# Designing a minibinder against a lactoylglutathione lyase family enzyme

This site asks a binder to cover exposed aromatic and methionine side chains while also accommodating a lysine, a glutamate and the polar backbone of the neighbouring loops. The target is a catechol 2,3-dioxygenase-like enzyme of the lactoylglutathione lyase family, and the binder is a helical protein of 86 residues.

Target sequence: MTATSEFTITGVDFVAVPARDFDASVRFYGEVLGLPFVKRWGSMPGAEFQAGNLTLAIMEPTAFGQEFQTHRLPIALQVDDVPAARAHLEAKGVRFVTDLIDSGSCHQAIFLDPAGNALDLHHRYAPVPS

Starting binder: MSEVERIYREILALMRRGDPQSSMVALTYSLFLRAWRRGDGRWRTLAEHAPLALEGAAESSDDPRRAARLRELKRRLRAAAERRAQ

The two are predicted to dock like this:
Amino acid sequence: MTATSEFTITGVDFVAVPARDFDASVRFYGEVLGLPFVKRWGSMPGAEFQAGNLTLAIMEPTAFGQEFQTHRLPIALQVDDVPAARAHLEAKGVRFVTDLIDSGSCHQAIFLDPAGNALDLHHRYAPVPS
Amino acid sequence: MSEVERIYREILALMRRGDPQSSMVALTYSLFLRAWRRGDGRWRTLAEHAPLALEGAAESSDDPRRAARLRELKRRLRAAAERRAQ
């Protein structure tokens, strides 16, 4: 047996997503994005939604004594078809801040949630290198 | 050991669930306790938020014994904060 590190990061358990209007953000992630609801934090403005194997914790930082700040760089949300997902979200009133981005391996389109956090519809259509 | 430090030990035991809510409650109390120990006036603001976070965890708990313990810690925290503020 060989030890090569004193610790190992084995994954990401959750990402906190700041909310300004908690109820608006909960409706957005649950109804507009269609993410499975996990739980609400009682009367505190916090709720959890599942994005695949990652939990998004929607919460108002100021209720926990923290300053509100948006995610300026996007959280990339995996979809099978970026143009189709964009069209569905636009029909629901979501504002996109980029055109379709095509890198030659991935499609992307960036939009904002109700609090101004950046989110990225992302799909890799090219094979993953071995 | 101070009352707020005894409360902290009990909070950590109750927050072992590993979910985002538990992590945030533990973080909020840790920040309160650090401010409290240093005499940083921000402990007064965090003393407003930490009891509400404990109540939220009690409300979301499916175990009545856990919920009751969280509410008792909330009451103890408020009492300790009130005593220091006087």

All structures and binding changes described here are computational predictions, not experimental observations.

At the start, the binder's second helix lies against the target's strands, with Pro20, Gln21 and Met24 reaching residues that include target Phe14, Lys39, Trp41 and Met59. Its third helix meets the target's loop from Trp41 to Met44 and the region around Phe64. Every replacement is made in the binder, on the running best, which is initially the starting design.

## 1. Leu46Met and Ala53Gly

In the third helix, Leu46 grazes target Phe64 and Gly65, and Ala53 packs against Phe64. It seems from the prediction that the double mutant binds less strongly than the running best, so it is dropped.

Met46 finds no lasting contact, and Gly53 only brushes target Met44. Binder Pro20 and Met24 also lose their packing on target Ala57 and Met59, respectively. Glycine removes a methyl group from the aromatic ring and tends to loosen helices, a plausible cost, though either replacement could be responsible.

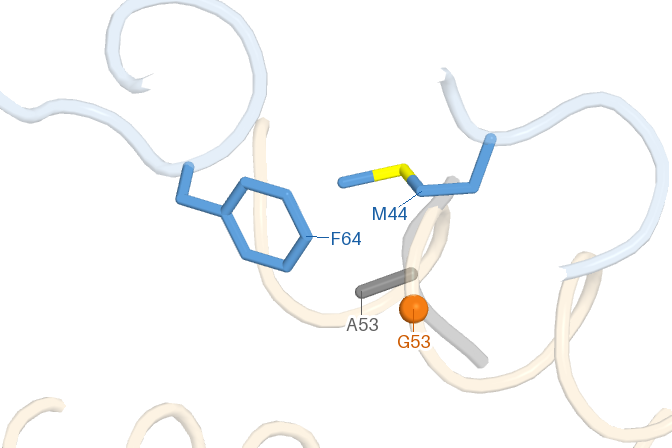
Ala53Gly beside target Met44 and Phe64, with the old side chain gray, the new one orange and the target's residues blue. The close-ups each come from a single predicted structure, whose polar contacts are dashed; the discussion ignores those that don't recur across predictions.

## 2. Glu59Asn

Binder Glu59 rests on target Gly42 and Ser43, hydrogen bonding to both the side chain and the backbone of the serine. Predicted affinity falls sharply with Glu59Asn, and the running best stays.

The mutant cannot be placed reliably on the target. Asparagine is shorter and uncharged, so it probably cannot reproduce the carboxylate's hold on this loop.

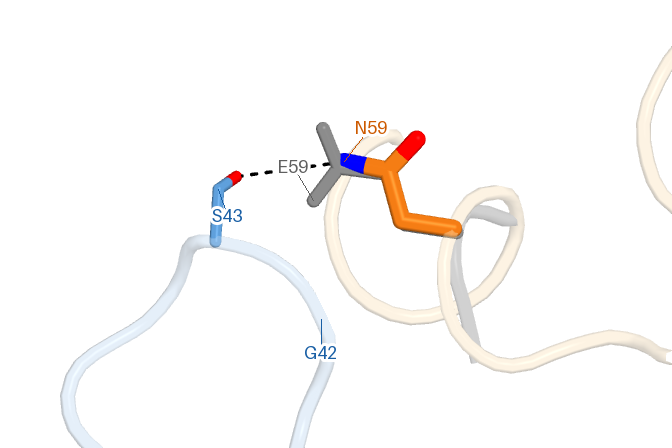
Glu59Asn with target Gly42 and Ser43.

## 3. Gly56Tyr

Gly56, in the third helix, lightly touches the target loop from Trp41 to Met44. Following Gly56Tyr, the modelled complex is much less stable, and the replacement is discarded.

No dependable binding arrangement emerges. The helix probably passes too close to the loop to admit a ring, so even a residue with little contact may matter for the room it leaves.

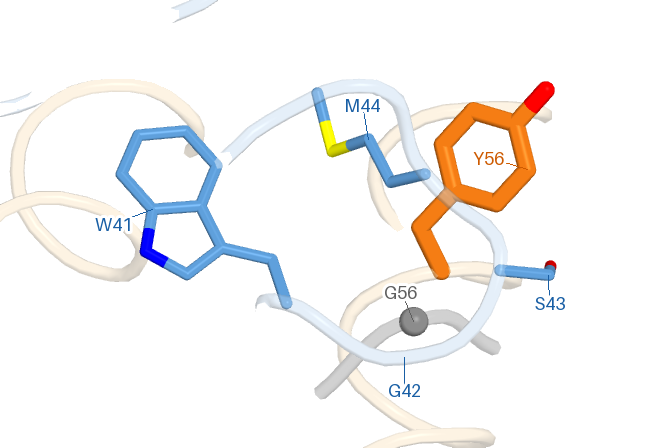
Gly56Tyr with target Trp41, Gly42, Ser43 and Met44.

## 4. Gln21Glu and Leu31Arg

In the second helix, Gln21 hydrogen bonds to target Lys39, packs against Lys39 and Trp41, and uses its backbone to bond to Glu48. Leu31 just reaches target Gln66. This mutant is predicted to bind more strongly and becomes the running best, carrying both replacements forward.

Glu21 forms a salt bridge with Lys39 while keeping the Trp41 packing and the backbone bond, and Arg31 settles against Gln66. Binder Pro20 loses contact with target Ala57, and Glu59 with target Gly42. Adding charge opposite the lysine without changing reach is a likely benefit, but the arginine may contribute too.

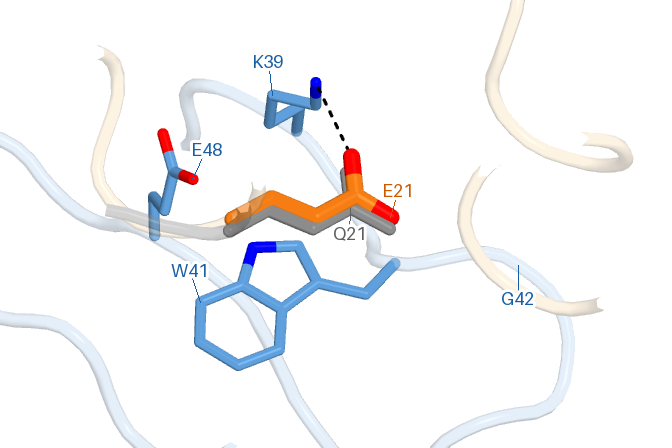
Gln21Glu with target Lys39, Trp41, Gly42 and Glu48.

## 5. Pro20Ser

Pro20 begins the second helix and sits against target Phe14, Glu48 and Thr55. Computed affinity goes down with Pro20Ser, so the proline stays.

Ser20 keeps the Phe14 contact and hydrogen bonds to Glu48, but no longer packs on Thr55, and binder Arg31 comes away from target Gln66. The new bond apparently does not repay the loss of a compact, rigid, nonpolar ring.

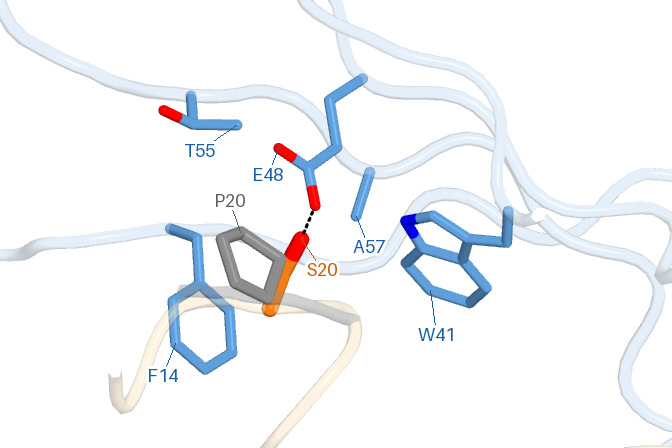
Pro20Ser with target Phe14, Trp41, Glu48, Thr55 and Ala57.

## 6. Ser23Leu

One turn along the helix, Ser23 lies against target Phe14. After Ser23Leu, the complex is predicted to be less stable, and the running best is unchanged.

Leu23 packs on the same ring and gains no other partner. The contacts do not explain the decline, although space for a branched side chain may be limited.

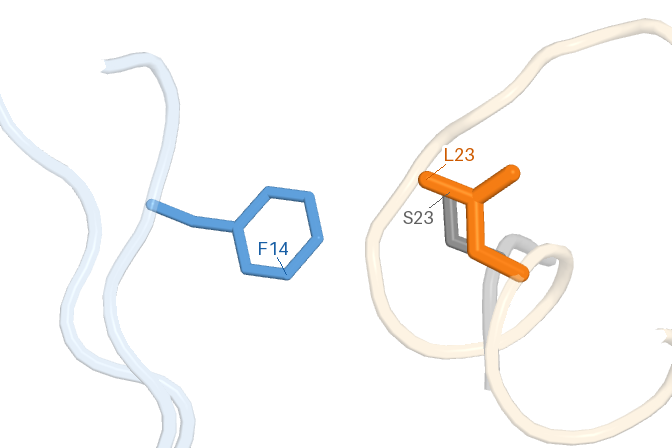
Ser23Leu with target Phe14.

## 7. Leu52Pro

Leu52, in the third helix, packs against target Met44. The Leu52Pro mutant appears in the model to bind more strongly, and it takes over as the running best.

Pro52 still meets Met44, while binder Arg31 loses its packing on target Gln66, so the contacts offer no clear reason for the gain. Proline usually disrupts helices, but here it might favor a local bend that suits the site.

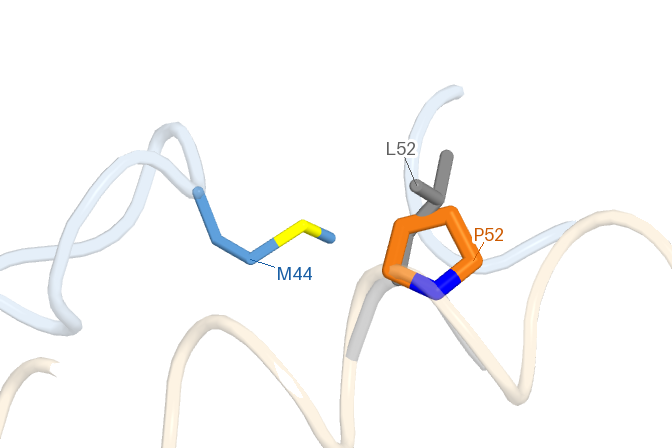
Leu52Pro with target Met44.

## 8. Ser22Met

Ser22 belongs to the second helix and has no persistent contact with the target. Predicted affinity rises with Ser22Met, which joins the running best.

Met22 makes no lasting target contact either. Binder Pro20 gains packing on target Trp41, while the Asp19 salt bridge to target Lys39, the Glu21 backbone bond to target Glu48 and the His49 bond to the backbone of target Ala63 all disappear. The benefit is probably indirect, perhaps through methionine's greater preference for helices or a shift in how this helix sits.

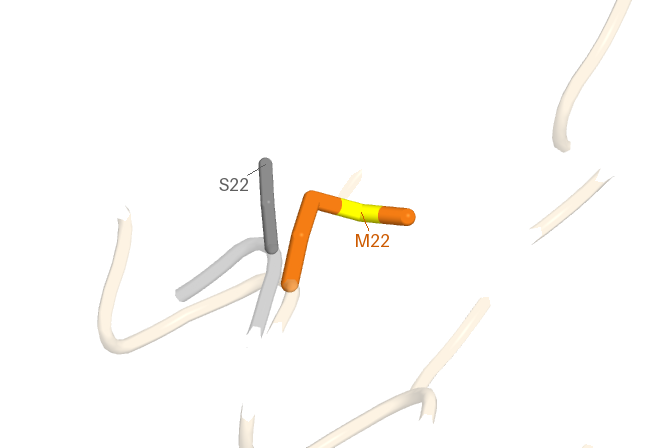
Ser22Met, with no target residue near enough to be drawn.

## 9. Met24Leu and His49Gln

Met24 lies against a hydrophobic patch formed by target Trp41, Met59 and Phe64, and His49 covers target Phe64 and Gly65. With both replaced, the computed complex is less stable, and neither replacement is kept.

Leu24 reaches the same partners, whereas Gln49 only skims those of the histidine. Losing the flat ring is a reasonable explanation, but leucine may also fit its patch less well.

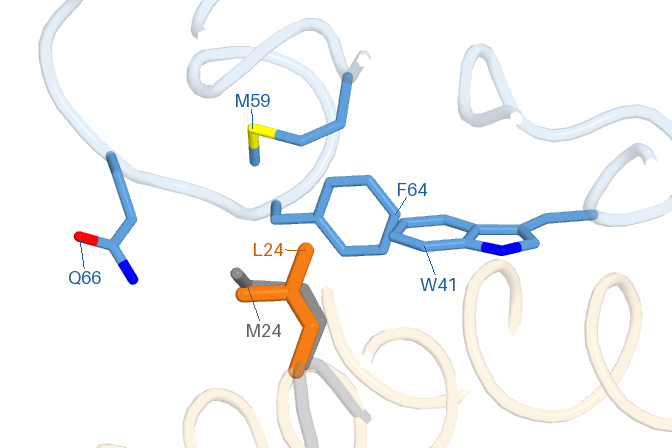
Met24Leu with target Trp41, Met59, Phe64 and Gln66.

## 10. Met24Leu and Glu59Lys

This mutant replaces Met24, on the hydrophobic patch, together with Glu59, which hydrogen bonds to target Ser43. It is expected to bind less strongly than the running best and is set aside.

Leu24 again preserves the packing, but Lys59 merely brushes target Gly42 and Ser43. An ammonium group cannot accept hydrogen bonds as a carboxylate does, which could account for the loss. The leucine's own effect remains unresolved.

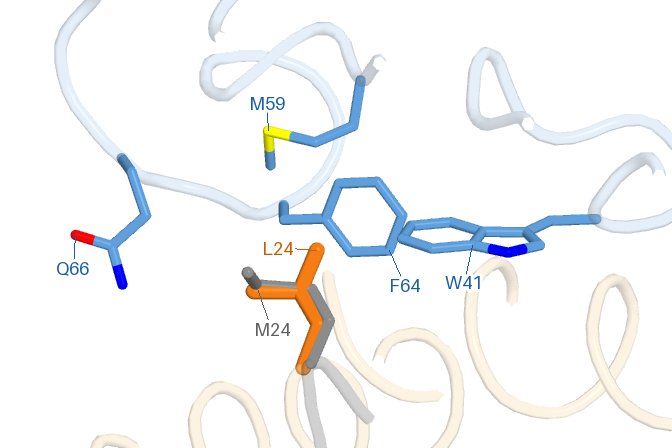
Met24Leu, made alongside Glu59Lys, with target Trp41, Met59, Phe64 and Gln66.

## 11. Glu21Asp and Arg31Leu

Glu21 pairs with target Lys39 and packs on Trp41. In the current model, Arg31 rests on target Gln66 and hydrogen bonds to the backbone of Gly65. Computed affinity drops steeply with these replacements, so both are discarded.

Asp21 keeps the salt bridge and the packing but lies close to the like charge of target Glu48. Leu31 loses the hydrogen bond and hardly reaches Gln66. Other contacts shift: binder Pro52 leaves target Met44, while Asp19 regains target Lys39 and Thr28 bonds to the backbone of target Phe64. Repulsion at the shorter acid and loss of the arginine could both contribute.

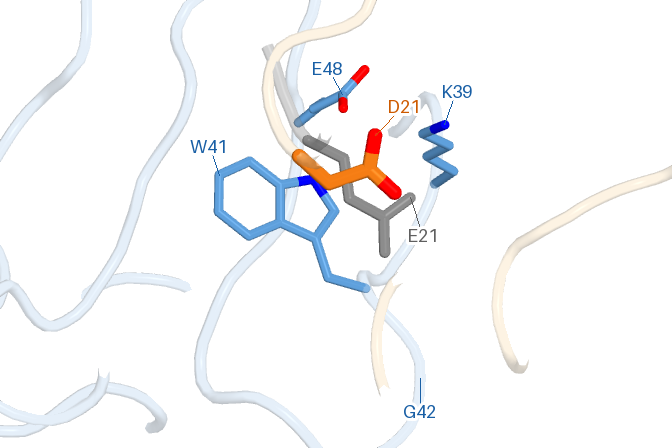
Glu21Asp with target Lys39, Trp41, Gly42 and Glu48.

## 12. Ser60Leu

Ser60, in the third helix, sits against target Trp41. Following Ser60Leu, the predicted complex is far less stable, and the serine is retained.

The model gives no trustworthy placement for this mutant. Leucine often suits a tryptophan, but here it probably exceeds the space between helix and loop.

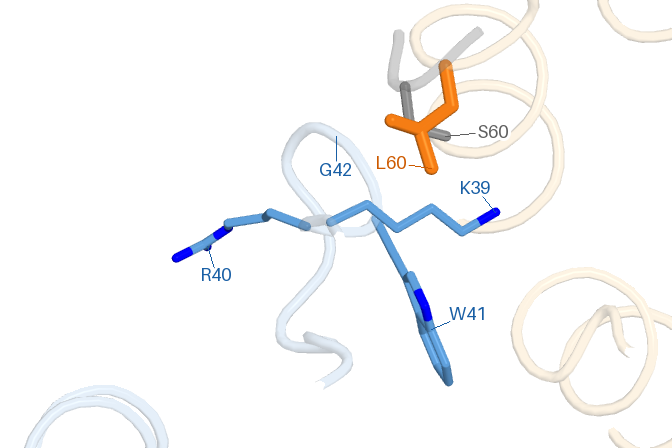
Ser60Leu with target Lys39, Arg40, Trp41 and Gly42.

## 13. Met24Phe

Met24, which contacts target Trp41, Met59 and Phe64, is now replaced alone. The Met24Phe mutant is predicted to bind about as strongly as the running best, which keeps its methionine.

Phe24 holds the same partners and also reaches target Ala16. The patch seems to have room for an aromatic ring, though the added contact brings no evident gain.

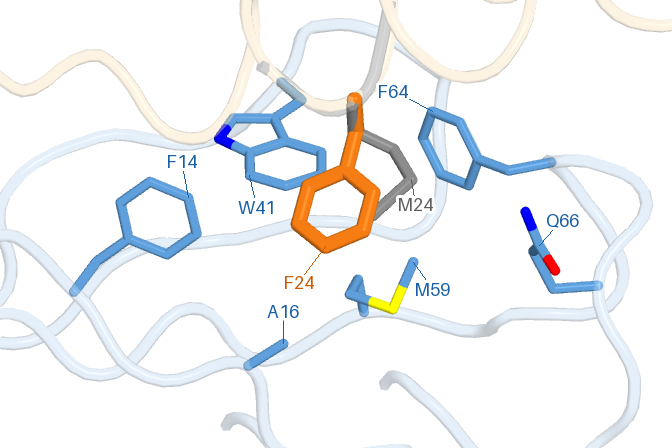
Met24Phe with target Phe14, Ala16, Trp41, Met59, Phe64 and Gln66.

## 14. Pro20Lys

In the running best, Pro20 nestles among target Phe14, Trp41, Glu48 and Ala57. Modelled affinity is far lower with Pro20Lys, and the mutant is dropped.

Lys20 lies along Phe14, Glu48 and Thr55, leaving Trp41 and Ala57, and forms no salt bridge with the glutamate. As with serine, a more flexible, polar residue seems a poor substitute for the ring, and partly burying a charge may add to the cost.

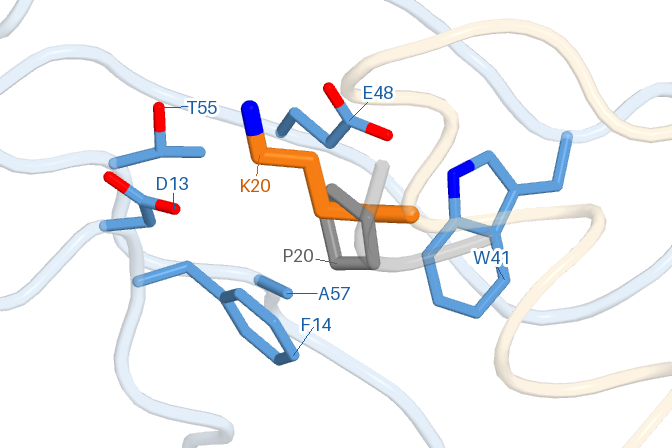
Pro20Lys with target Asp13, Phe14, Trp41, Glu48, Thr55 and Ala57.

## 15. Glu21Val and Glu59Arg

Glu21 engages target Lys39 and Trp41, while Glu59 bonds to target Ser43. With both replaced, the complex is computed to be much less stable, and the running best stands.

No reliable binding geometry is found. Valine cannot form the salt bridge, and arginine donates hydrogen bonds where glutamate accepts them, so two polar anchors are probably lost together.

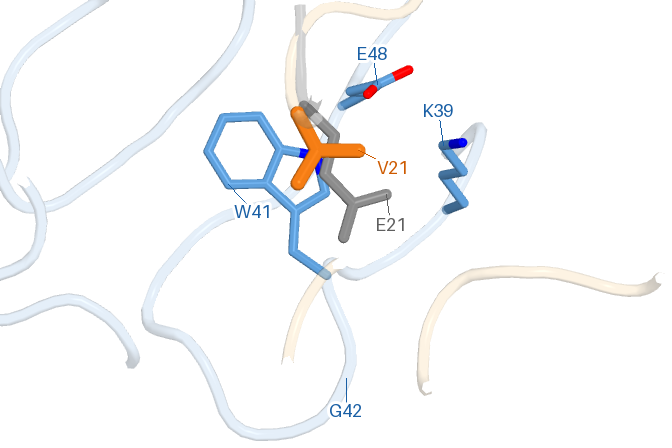
Glu21Val with target Lys39, Trp41, Gly42 and Glu48.

## 16. Glu21Asp and Glu59Pro

The same glutamates, facing target Lys39 and Ser43, become aspartate and proline. The prediction is that this mutant binds far less strongly, and it is not carried forward.

Its position on the target is uncertain. Proline offers no side-chain hydrogen bonds and may distort the third helix, while aspartate shortens the reach toward the lysine. Their effects cannot be separated.

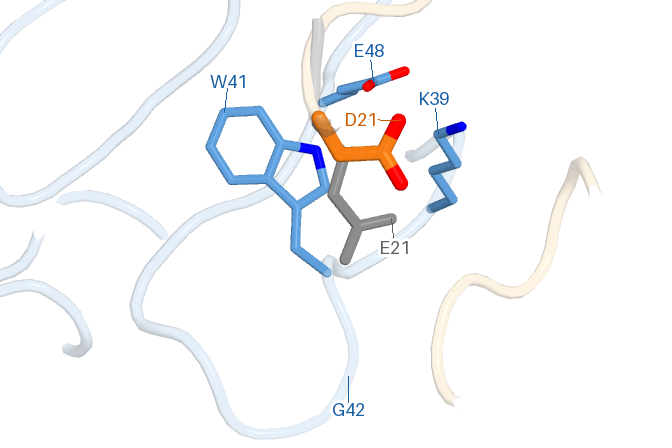
Glu21Asp, made alongside Glu59Pro, with target Lys39, Trp41, Gly42 and Glu48.

## 17. Glu21Ala

Here the only residue replaced is Glu21, with its salt bridge to target Lys39 and packing on Trp41. Predicted affinity falls a long way, so the glutamate stays.

Ala21 still touches Trp41, but the salt bridge is gone. New packing by binder Arg17 on target Asp13 and Glu59 on target Gly42 does not compensate. This isolates the value of the Glu21 side chain and suggests that reaching Lys39 with a polar group is much of its role.

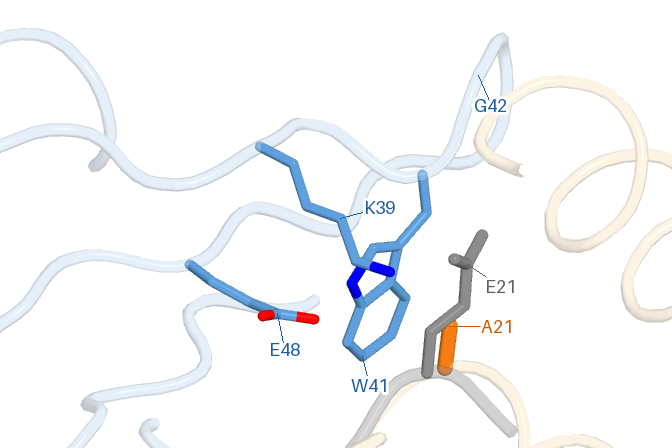
Glu21Ala with target Lys39, Trp41, Gly42 and Glu48.

## 18. Arg17Tyr

Arg17, in the loop before the second helix, makes glancing contact with target Asp13. Following Arg17Tyr, the modelled complex is less stable, and the arginine is kept.

Tyr17 has no consistent target partner. The contacts explain little, but removing a positive charge near the aspartate may weaken a longer-range attraction.

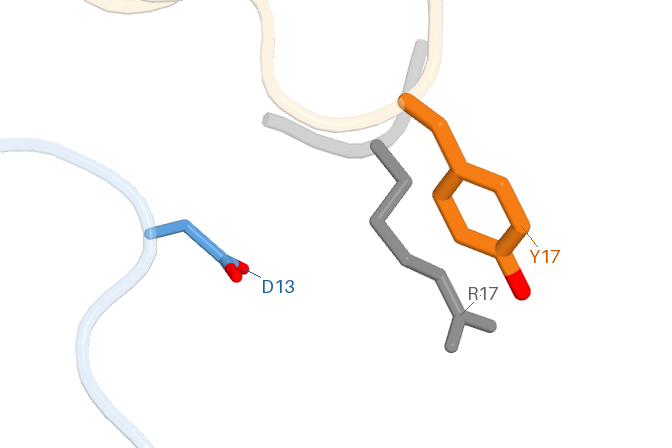
Arg17Tyr with target Asp13.

## What this target wants from a binder

The best design overall carries Gln21Glu, Ser22Met, Leu31Arg and Leu52Pro. It is predicted to bind far more strongly than the start, with a confidently modelled interface.

Final binder: MSEVERIYREILALMRRGDPEMSMVALTYSRFLRAWRRGDGRWRTLAEHAPPALEGAAESSDDPRRAARLRELKRRLRAAAERRAQ

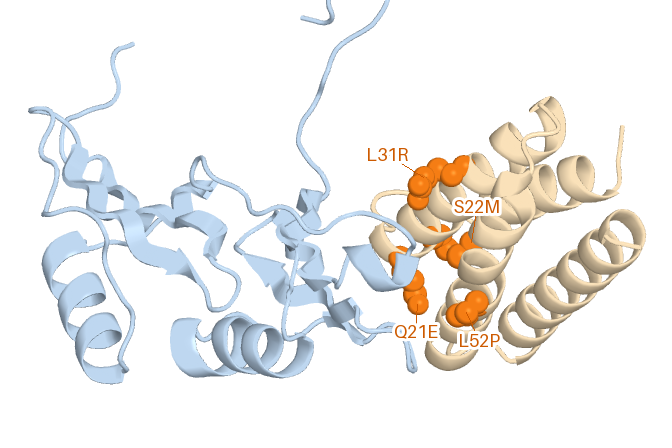
The whole final complex, with the target pale blue, the binder pale orange and the side chains that differ from the start as orange spheres.

The predictions favor a nonpolar center held between two glutamates. Binder Pro20 supplies a compact ring against target Phe14 and Trp41, and methionine or phenylalanine at binder position 24 covers target Trp41, Met59 and Phe64. Glu21 pairs with target Lys39, and Glu59 hydrogen bonds to target Ser43. Every mutant that replaces either glutamate fares worse, including those that keep the charge at position 21 with aspartate, though these also carry a second replacement.

At the edges, the predictions support binder His49 and Ala53 against target Phe64, and Arg31 near target Gly65 and Gln66, although each is tested only as part of a pair. Pro52 and Met22 each improve predicted binding without an obvious direct cause, so they may be specific to this scaffold.

Small residues are favored at binder positions 23, 56 and 60, especially the last two, beside the target's Trp41 loop. The predictions argue against adding bulk there, putting serine or lysine in place of Pro20, exchanging Arg17 for tyrosine, or giving up the glutamate contacts with target Lys39 and Ser43.